Nanobody design against a YegP family protein

The target is a YegP family protein from an Anaerolineales bacterium.

Target sequence: MAKAKFVIQQGKGGYRFNLLSTNSEPILHSERYNTKDSAKRGIHSVMKHAGDLANFVEKTAKNGQSYFNLRAANNRVIGTSEMYSSGAACKNGIKAVQRVAASAEIEDQS

Starting nanobody, numbered sequentially like the target: QVQLQESGGGLVQPGGSLRLSCAASGRISSDYIASWFRQAPGKEREFVAVAFWDGRSTFYADSVQGRFTVSRDDAKNTVYLQMNSLKPEDTAVYYCAIRNLDDYDLGKLYWGQGTQVTVSA

Backbone model:
């Protein structure tokens, strides 16, 4: 199994990071950042805020699929999950973030 | 640089309890995150528990939920794992890990050397 990691990539519109689980599936996607340094601060914010379940907000998309947002203390969305086929799968995604975020490696692919 | 030393492992009967300690030395920020992992023979290292930067937010692997409690004593720079109702499948080397959330370490993860826990009749 691979180690969980935050991967920073540069694309159109700036920098982003994704959190990949130990099976290399993306479990959290960041907003876009103008600089690599702000993306790194976003990663630290995810690590900091993933500890409190109250910071995770479950949502239902128009097509019925479930997803979640992770929010910082100021209610800013700092990460968004993939789409899940059920609420139970979505809750497992939240647990995956809580399990791996604090110990994930940081990989700069930009 | 941070150095971590686990202690408190040993041999215990099923149903017993152990308290692991992870003593940290070196530069530790006030908002560090502490985690426990374990590795059984022939298996990959797996997550056990995490105590987040505020010292109150915690999260546990499903296999230990309700039996293990992670805590921090910041005055002693020590992290604990209280393990109750131990089962043979808890047998493993237990590692602590600490990540400083400050600019100096750039989020570097520090690991201890491990302490053996063996649960058998």
């Amino acid at each position: 199994m691979a180690k969980a990691k935050f991967v920073i990539q540069q694309g159109k519109g700036g920098y982003r990071f994704n959190l990949l689980s130990t099976n290399s599936e993306p479990i959290l996607h960041s907003e876009r950042y103008n600089t690599k340094d702000s993306a790194k601060r976003g990663i630290h914010s995810v690590m900091k805020h993933a500890g409190d379940l109250a910071n995770f907000v479950e949502k239902t998309a128009k097509n019925g699929q479930s997803y979640f947002n992770l929010r910082a203390a100021n209610n800013r969305v700092i990460g968004t999950s993939e789409m899940y086929s059920s609420g139970a799968a979505c809750k497992n995604g939240i647990k995956a973030v809580q399990r791996v975020a604090a110990s994930a490696e940081i990989e700069d692919q930009s | 640089q941070v150095q971590l030393q686990e202690s408190g492992g040993g041999l215990v009967q099923p149903g017993g309890s152990l308290r692991l300690s992870c003593a940290a030395s070196g530069r530790i920020s006030s908002d560090y995150i502490a985690s426990w992992f374990r590795q059984a023979p022939g298996k990959e290292r797996e997550f056990v528990a995490v105590a987040f930067w505020d010292g109150r937010s915690t999260f546990y692997a499903d296999s230990v939920q309700g039996r293990f409690t992670v805590s921090r004593d910041d005055a002693k720079n020590t992290v604990y794992l209280q393990m109750n109702s131990l089962k043979p499948e808890d047998t493993a080397v237990y590692y602590c890990a600490i990540r400083n959330l400050d600019d100096y370490d750039l989020g570097k993860l520090y690991w201890g050397q491990g302490t053996q826990v063996t649960v058998s009749a």

All structures and binding outcomes here are computed predictions, not measurements.

Would the binder bind better or worse after F52Y, in CDR2?

Prediction: Better. Phe52 rests against the target's Ala50 and Gly51. Tyrosine keeps both contacts, reaches target Gln98 and Ala102, and hydrogen-bonds to the Gln98 backbone. The added hydroxyl probably anchors a ring that already fits. Elsewhere, binder Phe59 shifts, while Tyr60 gains a backbone hydrogen bond and Asp62 a salt bridge, both with target Arg99. This candidate becomes the running best.

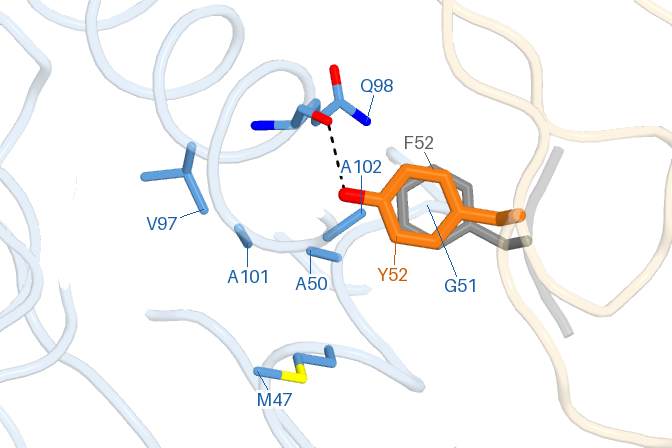
F52Y near target Ala50, Gly51, Gln98 and Ala102, with the old side chain gray, the new one orange and target residues blue. Throughout, dashed lines are the polar contacts of just the one model drawn; the text counts only contacts that most of the models share.

Is there any binding penalty from L101I, in CDR3?

Prediction: Yes, a penalty. Leu101 lies against Met47 and Lys48 on a target helix, and its backbone hydrogen-bonds to target His44. Isoleucine keeps that bond and touches His44 and Lys48, but loses Met47. Branching closer to the backbone seems to suit this surface less well, so leucine stays.

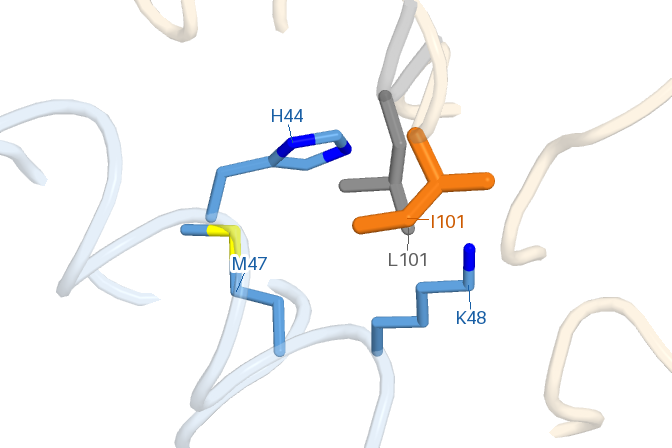
L101I with target His44, Met47 and Lys48.

Is it true that Y52Q, in CDR2, would leave binding unaffected?

Prediction: No, binding would drop sharply. The candidate has no reliable bound arrangement, so its contacts cannot be described. Glutamine can form hydrogen bonds, but presumably cannot replace the broad ring lying between the target's Gly51 and Gln98.

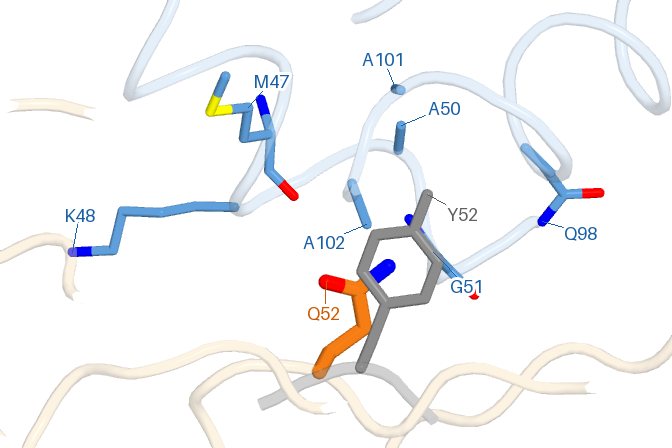
Y52Q with target Ala50, Gly51, Gln98 and Ala102.

How does L109F, in CDR3, change binding?

Prediction: It erodes binding. Leucine and phenylalanine both sit against the target's Ser103, so the contacts do not explain the loss. The larger, stiffer ring may simply be harder to accommodate.

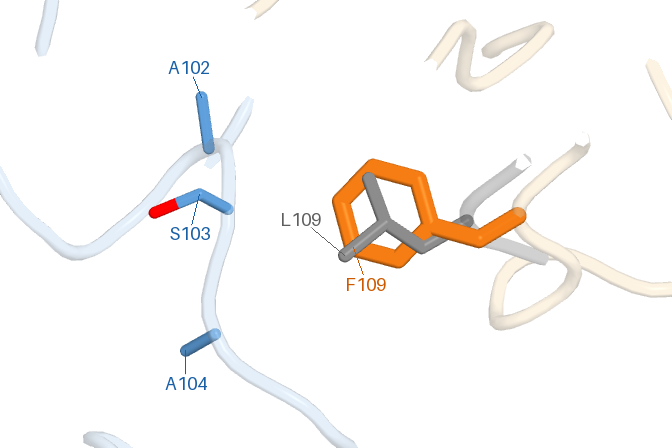
L109F with target Ala102, Ser103 and Ala104.

Would you expect I33Y, in CDR1, to destabilise the complex?

Prediction: Yes, the complex is likely destabilised. Ile33 nestles against the target's Met47 and Ala102. Tyrosine retains both and adds hydrogen bonds to the backbone of target Met47 and Lys48, while binder Leu106 picks up contacts too. However, binder Asp31 loses its salt bridge with Lys48. The bulky ring may disturb its surroundings more than the new bonds repay.

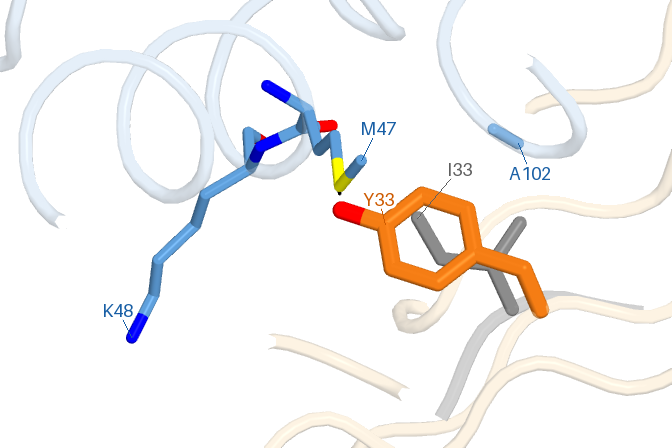
I33Y with target Met47, Lys48 and Ala102.

Is S35G, in CDR1, worth synthesizing if the goal is tighter binding?

Prediction: No, it probably binds worse. Ser35 only grazes the target's Ala102 and Ser103, and glycine makes no lasting contact. With so little lost directly, the cost may come from a more flexible binder backbone.

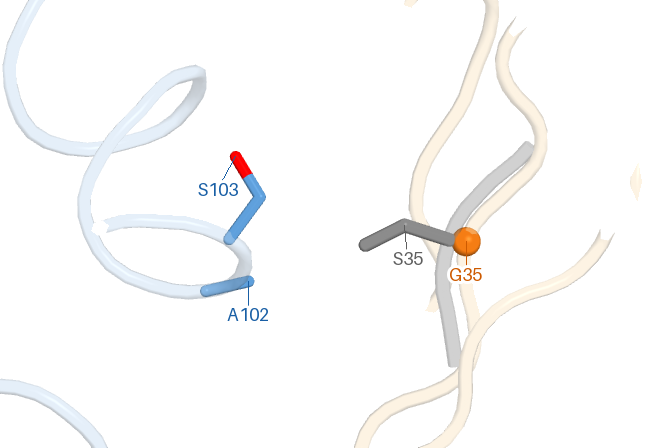
S35G with target Ala102 and Ser103.

Does S57D, in CDR2, make for better or worse binding?

Prediction: Much worse, apparently. Ser57 touches Gly51 in a target loop and hydrogen-bonds to its backbone. With aspartate, no dependable complex emerges. The next target residue is Asp52, so repulsion between negative charges is a plausible cause.

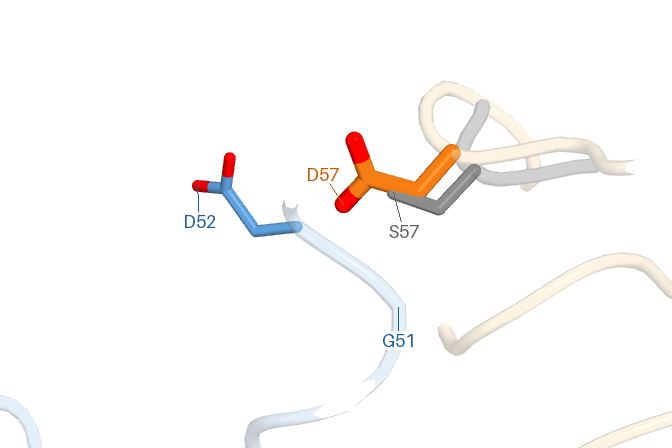
S57D with target Gly51 and Asp52.

Does R99Y, in CDR3, carry a binding penalty?

Prediction: Yes, a heavy one. The binder's Arg99 lies against target Met47 and hydrogen-bonds to the backbone of Ala102 and Ala104, where a target helix ends. The tyrosine candidate finds no convincing placement. Arginine's reach and multiple hydrogen-bond donors probably suit the exposed carbonyls there in a way that one hydroxyl cannot.

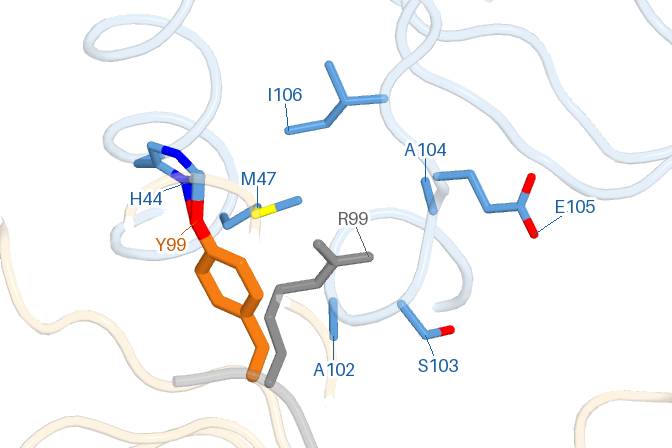
R99Y with target Met47, Ala102, Ser103 and Ala104.

Would binding be unaffected by S57N, in CDR2?

Prediction: No, binding would rise. Asparagine stays against the target's Gly51, though without serine's hydrogen bond to its backbone, so the contacts do not account for the gain. Asparagine is about the size of aspartate but neutral, which supports the idea that charge was the trouble with S57D. The running best now carries F52Y and S57N.

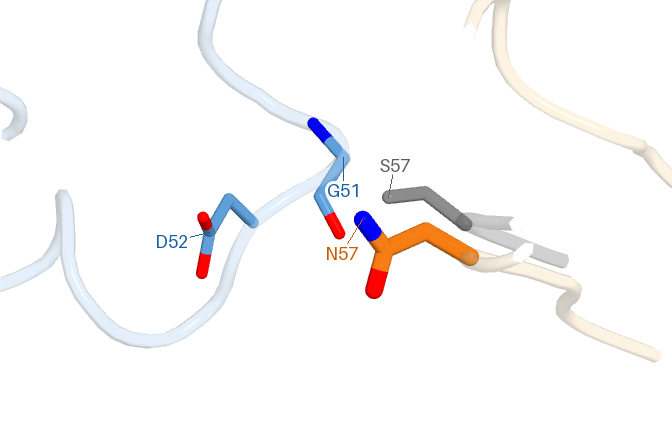
S57N with target Gly51 and Asp52.

What does Y52R, in CDR2, do to binding?

Prediction: It erodes binding severely. Arginine gives up all of tyrosine's contacts and merely brushes target Lys48. Binder Ile33 loses target Ala102, and Trp53 loses its hydrogen bond to the Lys48 backbone, although some new contacts form elsewhere. A flexible, charged chain appears to be a poor substitute for the ring.

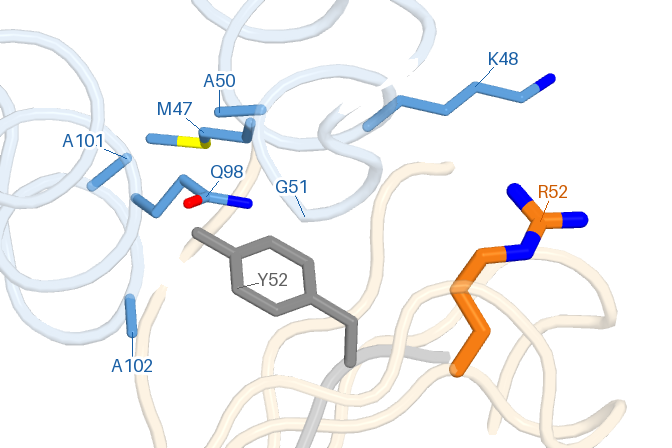
Y52R with target Lys48, Ala50, Gly51, Gln98 and Ala102.

With Asn57 in place, would you expect Y52Q to destabilise the complex?

Prediction: Yes, greatly. Once again the binder has no trustworthy position on the target. Asn57 evidently cannot compensate for losing tyrosine's packing and its hydrogen bond to the target's Gln98 backbone.

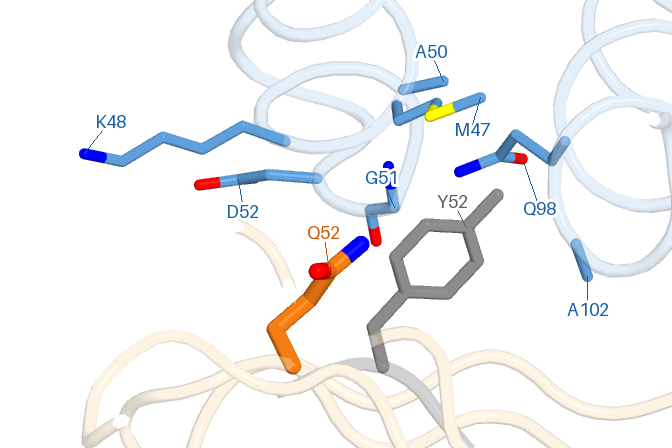
Y52Q with target Ala50, Gly51, Asp52, Gln98 and Ala102.

Is S35P, in CDR1, worth making for tighter binding?

Prediction: No, it probably binds far worse. Proline presses against target Ser103, which serine only skims, and binder Asn57 gains a hydrogen bond to the target's Gly51 backbone. Neither explains the loss. Proline restricts the backbone and lacks an amide hydrogen, so, taken with S35G, this suggests that Ser35 supports the nanobody's own shape.

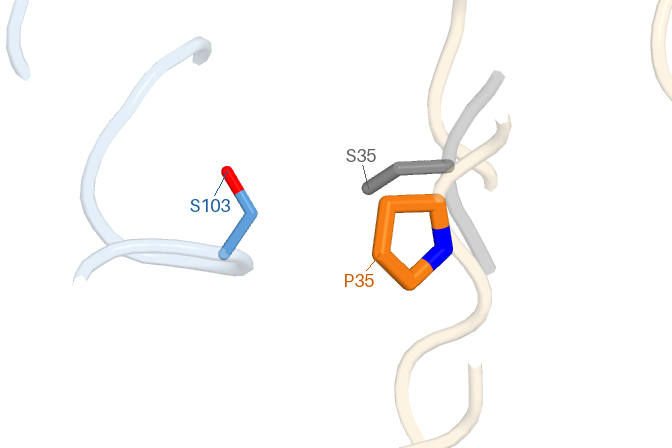
S35P with target Ser103.

Would the running best, now carrying Asn57, bind better or worse after L109F?

Prediction: Much worse. Both side chains again meet the target's Ser103, but this time the binder's Arg99 also loses its packing against target Ala102. The ring may be unsettling a neighbouring part of CDR3.

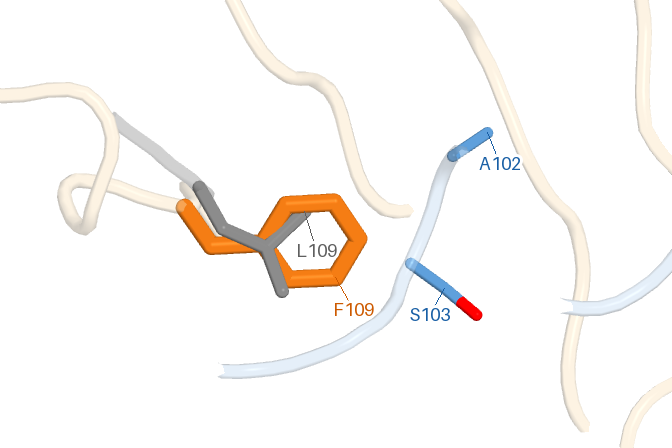
L109F with target Ala102 and Ser103.

Is there a binding penalty from L101N, in CDR3?

Prediction: Yes, a large one. In the running best, Leu101 covers the target's His44, Met47 and Lys48 and forms a backbone hydrogen bond to His44. Asparagine offers only a hydrogen bond to His44, while binder Asn57 gains one to the target's Gly51 backbone. As with isoleucine, the likely cost is lost nonpolar packing, here more of it.

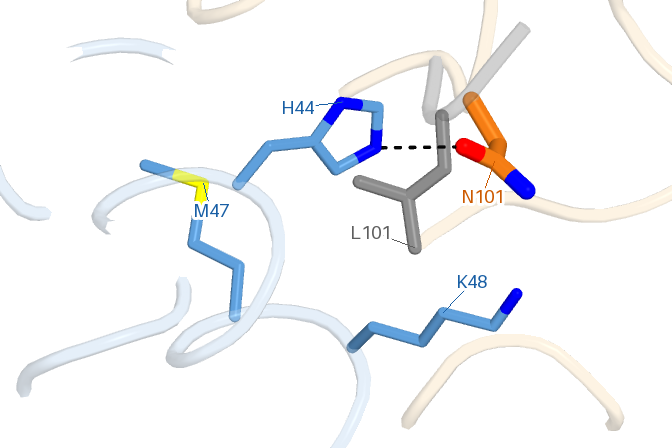
L101N with target His44, Met47 and Lys48.

Is it true that Y52A, in CDR2, would leave binding as it is?

Prediction: No, binding would fall steeply. Alanine makes none of the ring's contacts and scarcely reaches target Lys48. Binder Trp53 loses its hydrogen bond to the Lys48 backbone, and Phe59 leaves target Gly51, despite small gains elsewhere. The ring seems both to fill space and to hold the rest of CDR2 in position.

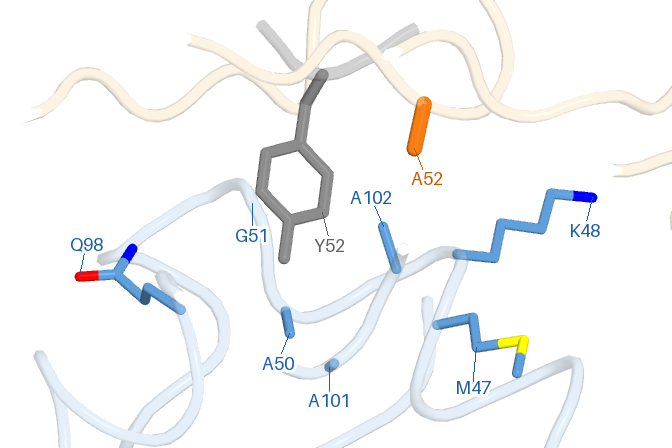
Y52A with target Lys48, Ala50, Gly51, Gln98 and Ala102.

How does F59N, in CDR2, change binding?

Prediction: It leaves binding about the same. Phe59 leans on the target's Gly51 and Gln98. Asparagine instead hydrogen-bonds to target Gln98 and Arg99 and rests against the latter, while binder Asn57 reaches target Asp52. Polar bonds seem to make up for the lost ring packing. The running best keeps Phe59.

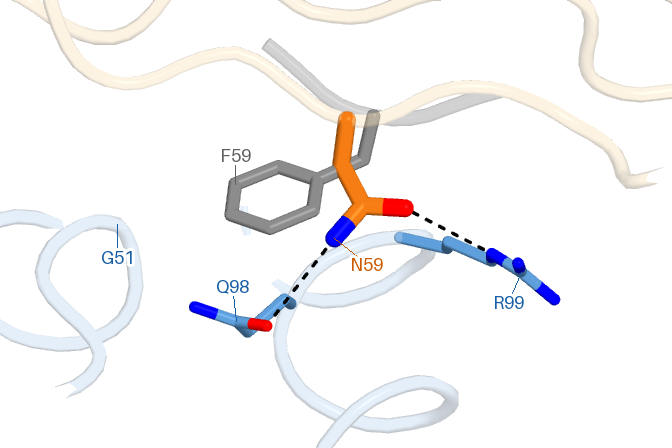
F59N with target Gly51, Gln98 and Arg99.

Would you expect F59D, in CDR2, to destabilise the complex?

Prediction: Yes, it is likely much less stable. Aspartate trades the ring's contacts for salt bridges with target Lys95 and Arg99, also packing against the latter, and binder Tyr52 loses its packing on target Gln98. Since neutral asparagine is tolerated, the charge is the likely problem: it may be costly to strip of water, or may pull CDR2 out of place.

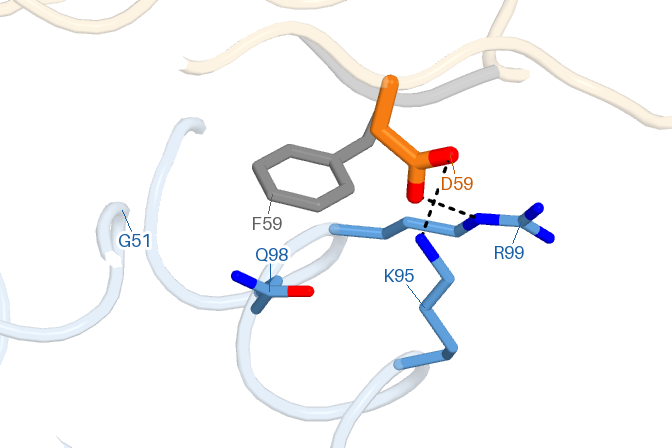
F59D with target Gly51, Lys95, Gln98 and Arg99.

For tighter binding, is I33G, in CDR1, worth synthesizing?

Prediction: No, it probably binds worse. Glycine loses target Met47 and hardly meets Ala102. Binder Asp31 and Tyr32 gain contacts with target Lys48 and His44, respectively, but binder Trp53 lets go of Lys48 and binder Arg99 loses its packing on Ala102. Together with I33Y, this suggests that the spot suits a medium-sized nonpolar side chain.

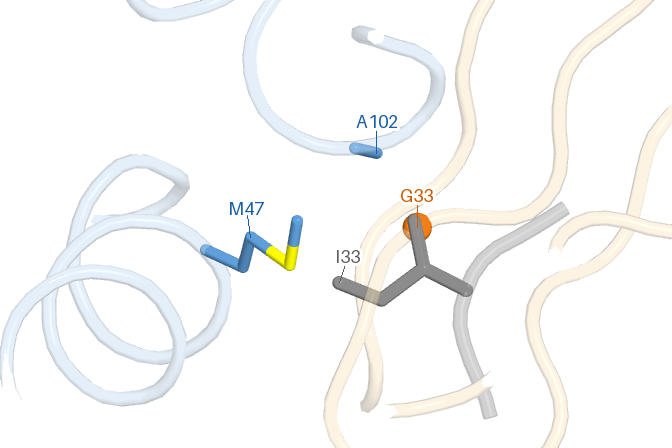
I33G with target Met47 and Ala102.

The best design overall carries F52Y and S57N. It is predicted to bind far better than the starting nanobody, with a confidently modelled interface.

Final sequence: QVQLQESGGGLVQPGGSLRLSCAASGRISSDYIASWFRQAPGKEREFVAVAYWDGRNTFYADSVQGRFTVSRDDAKNTVYLQMNSLKPEDTAVYYCAIRNLDDYDLGKLYWGQGTQVTVSA

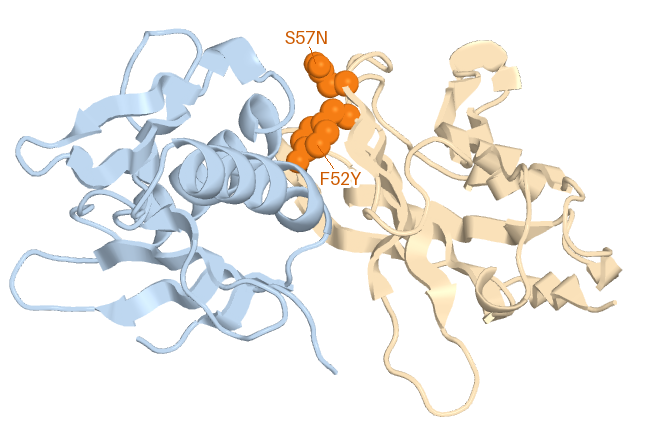
The whole final complex, with the target pale blue, the binder pale orange and the side chains that differ from the start as orange spheres.

The predictions favor a binder that bridges two stretches of the target, His44 to Gly51 and Gln98 to Ala104. At binder position 52 they favor an aromatic ring, with tyrosine best, as it spans both stretches and bonds to the Gln98 backbone. Around target Met47 they favor the nonpolar shapes of Ile33 and Leu101, along with the binder's Arg99, which bonds to the backbone of Ala102 and Ala104. Neutral asparagine does best at 57, phenylalanine and asparagine do about equally well at 59, and Ser35 and Leu109 are best kept. Binder Trp53, Phe37, Phe47, Tyr60 and Asp62 also contact the target, though no swap tests them.

The predictions argue against removing the ring at 52, placing a negative charge at 57 or 59, putting a bulky ring at 33, 99 or 109, shrinking 33 to glycine, using isoleucine or asparagine at 101, and using glycine or proline at 35. New hydrogen bonds and salt bridges do not by themselves improve predicted binding here, especially when they displace packing that already fits.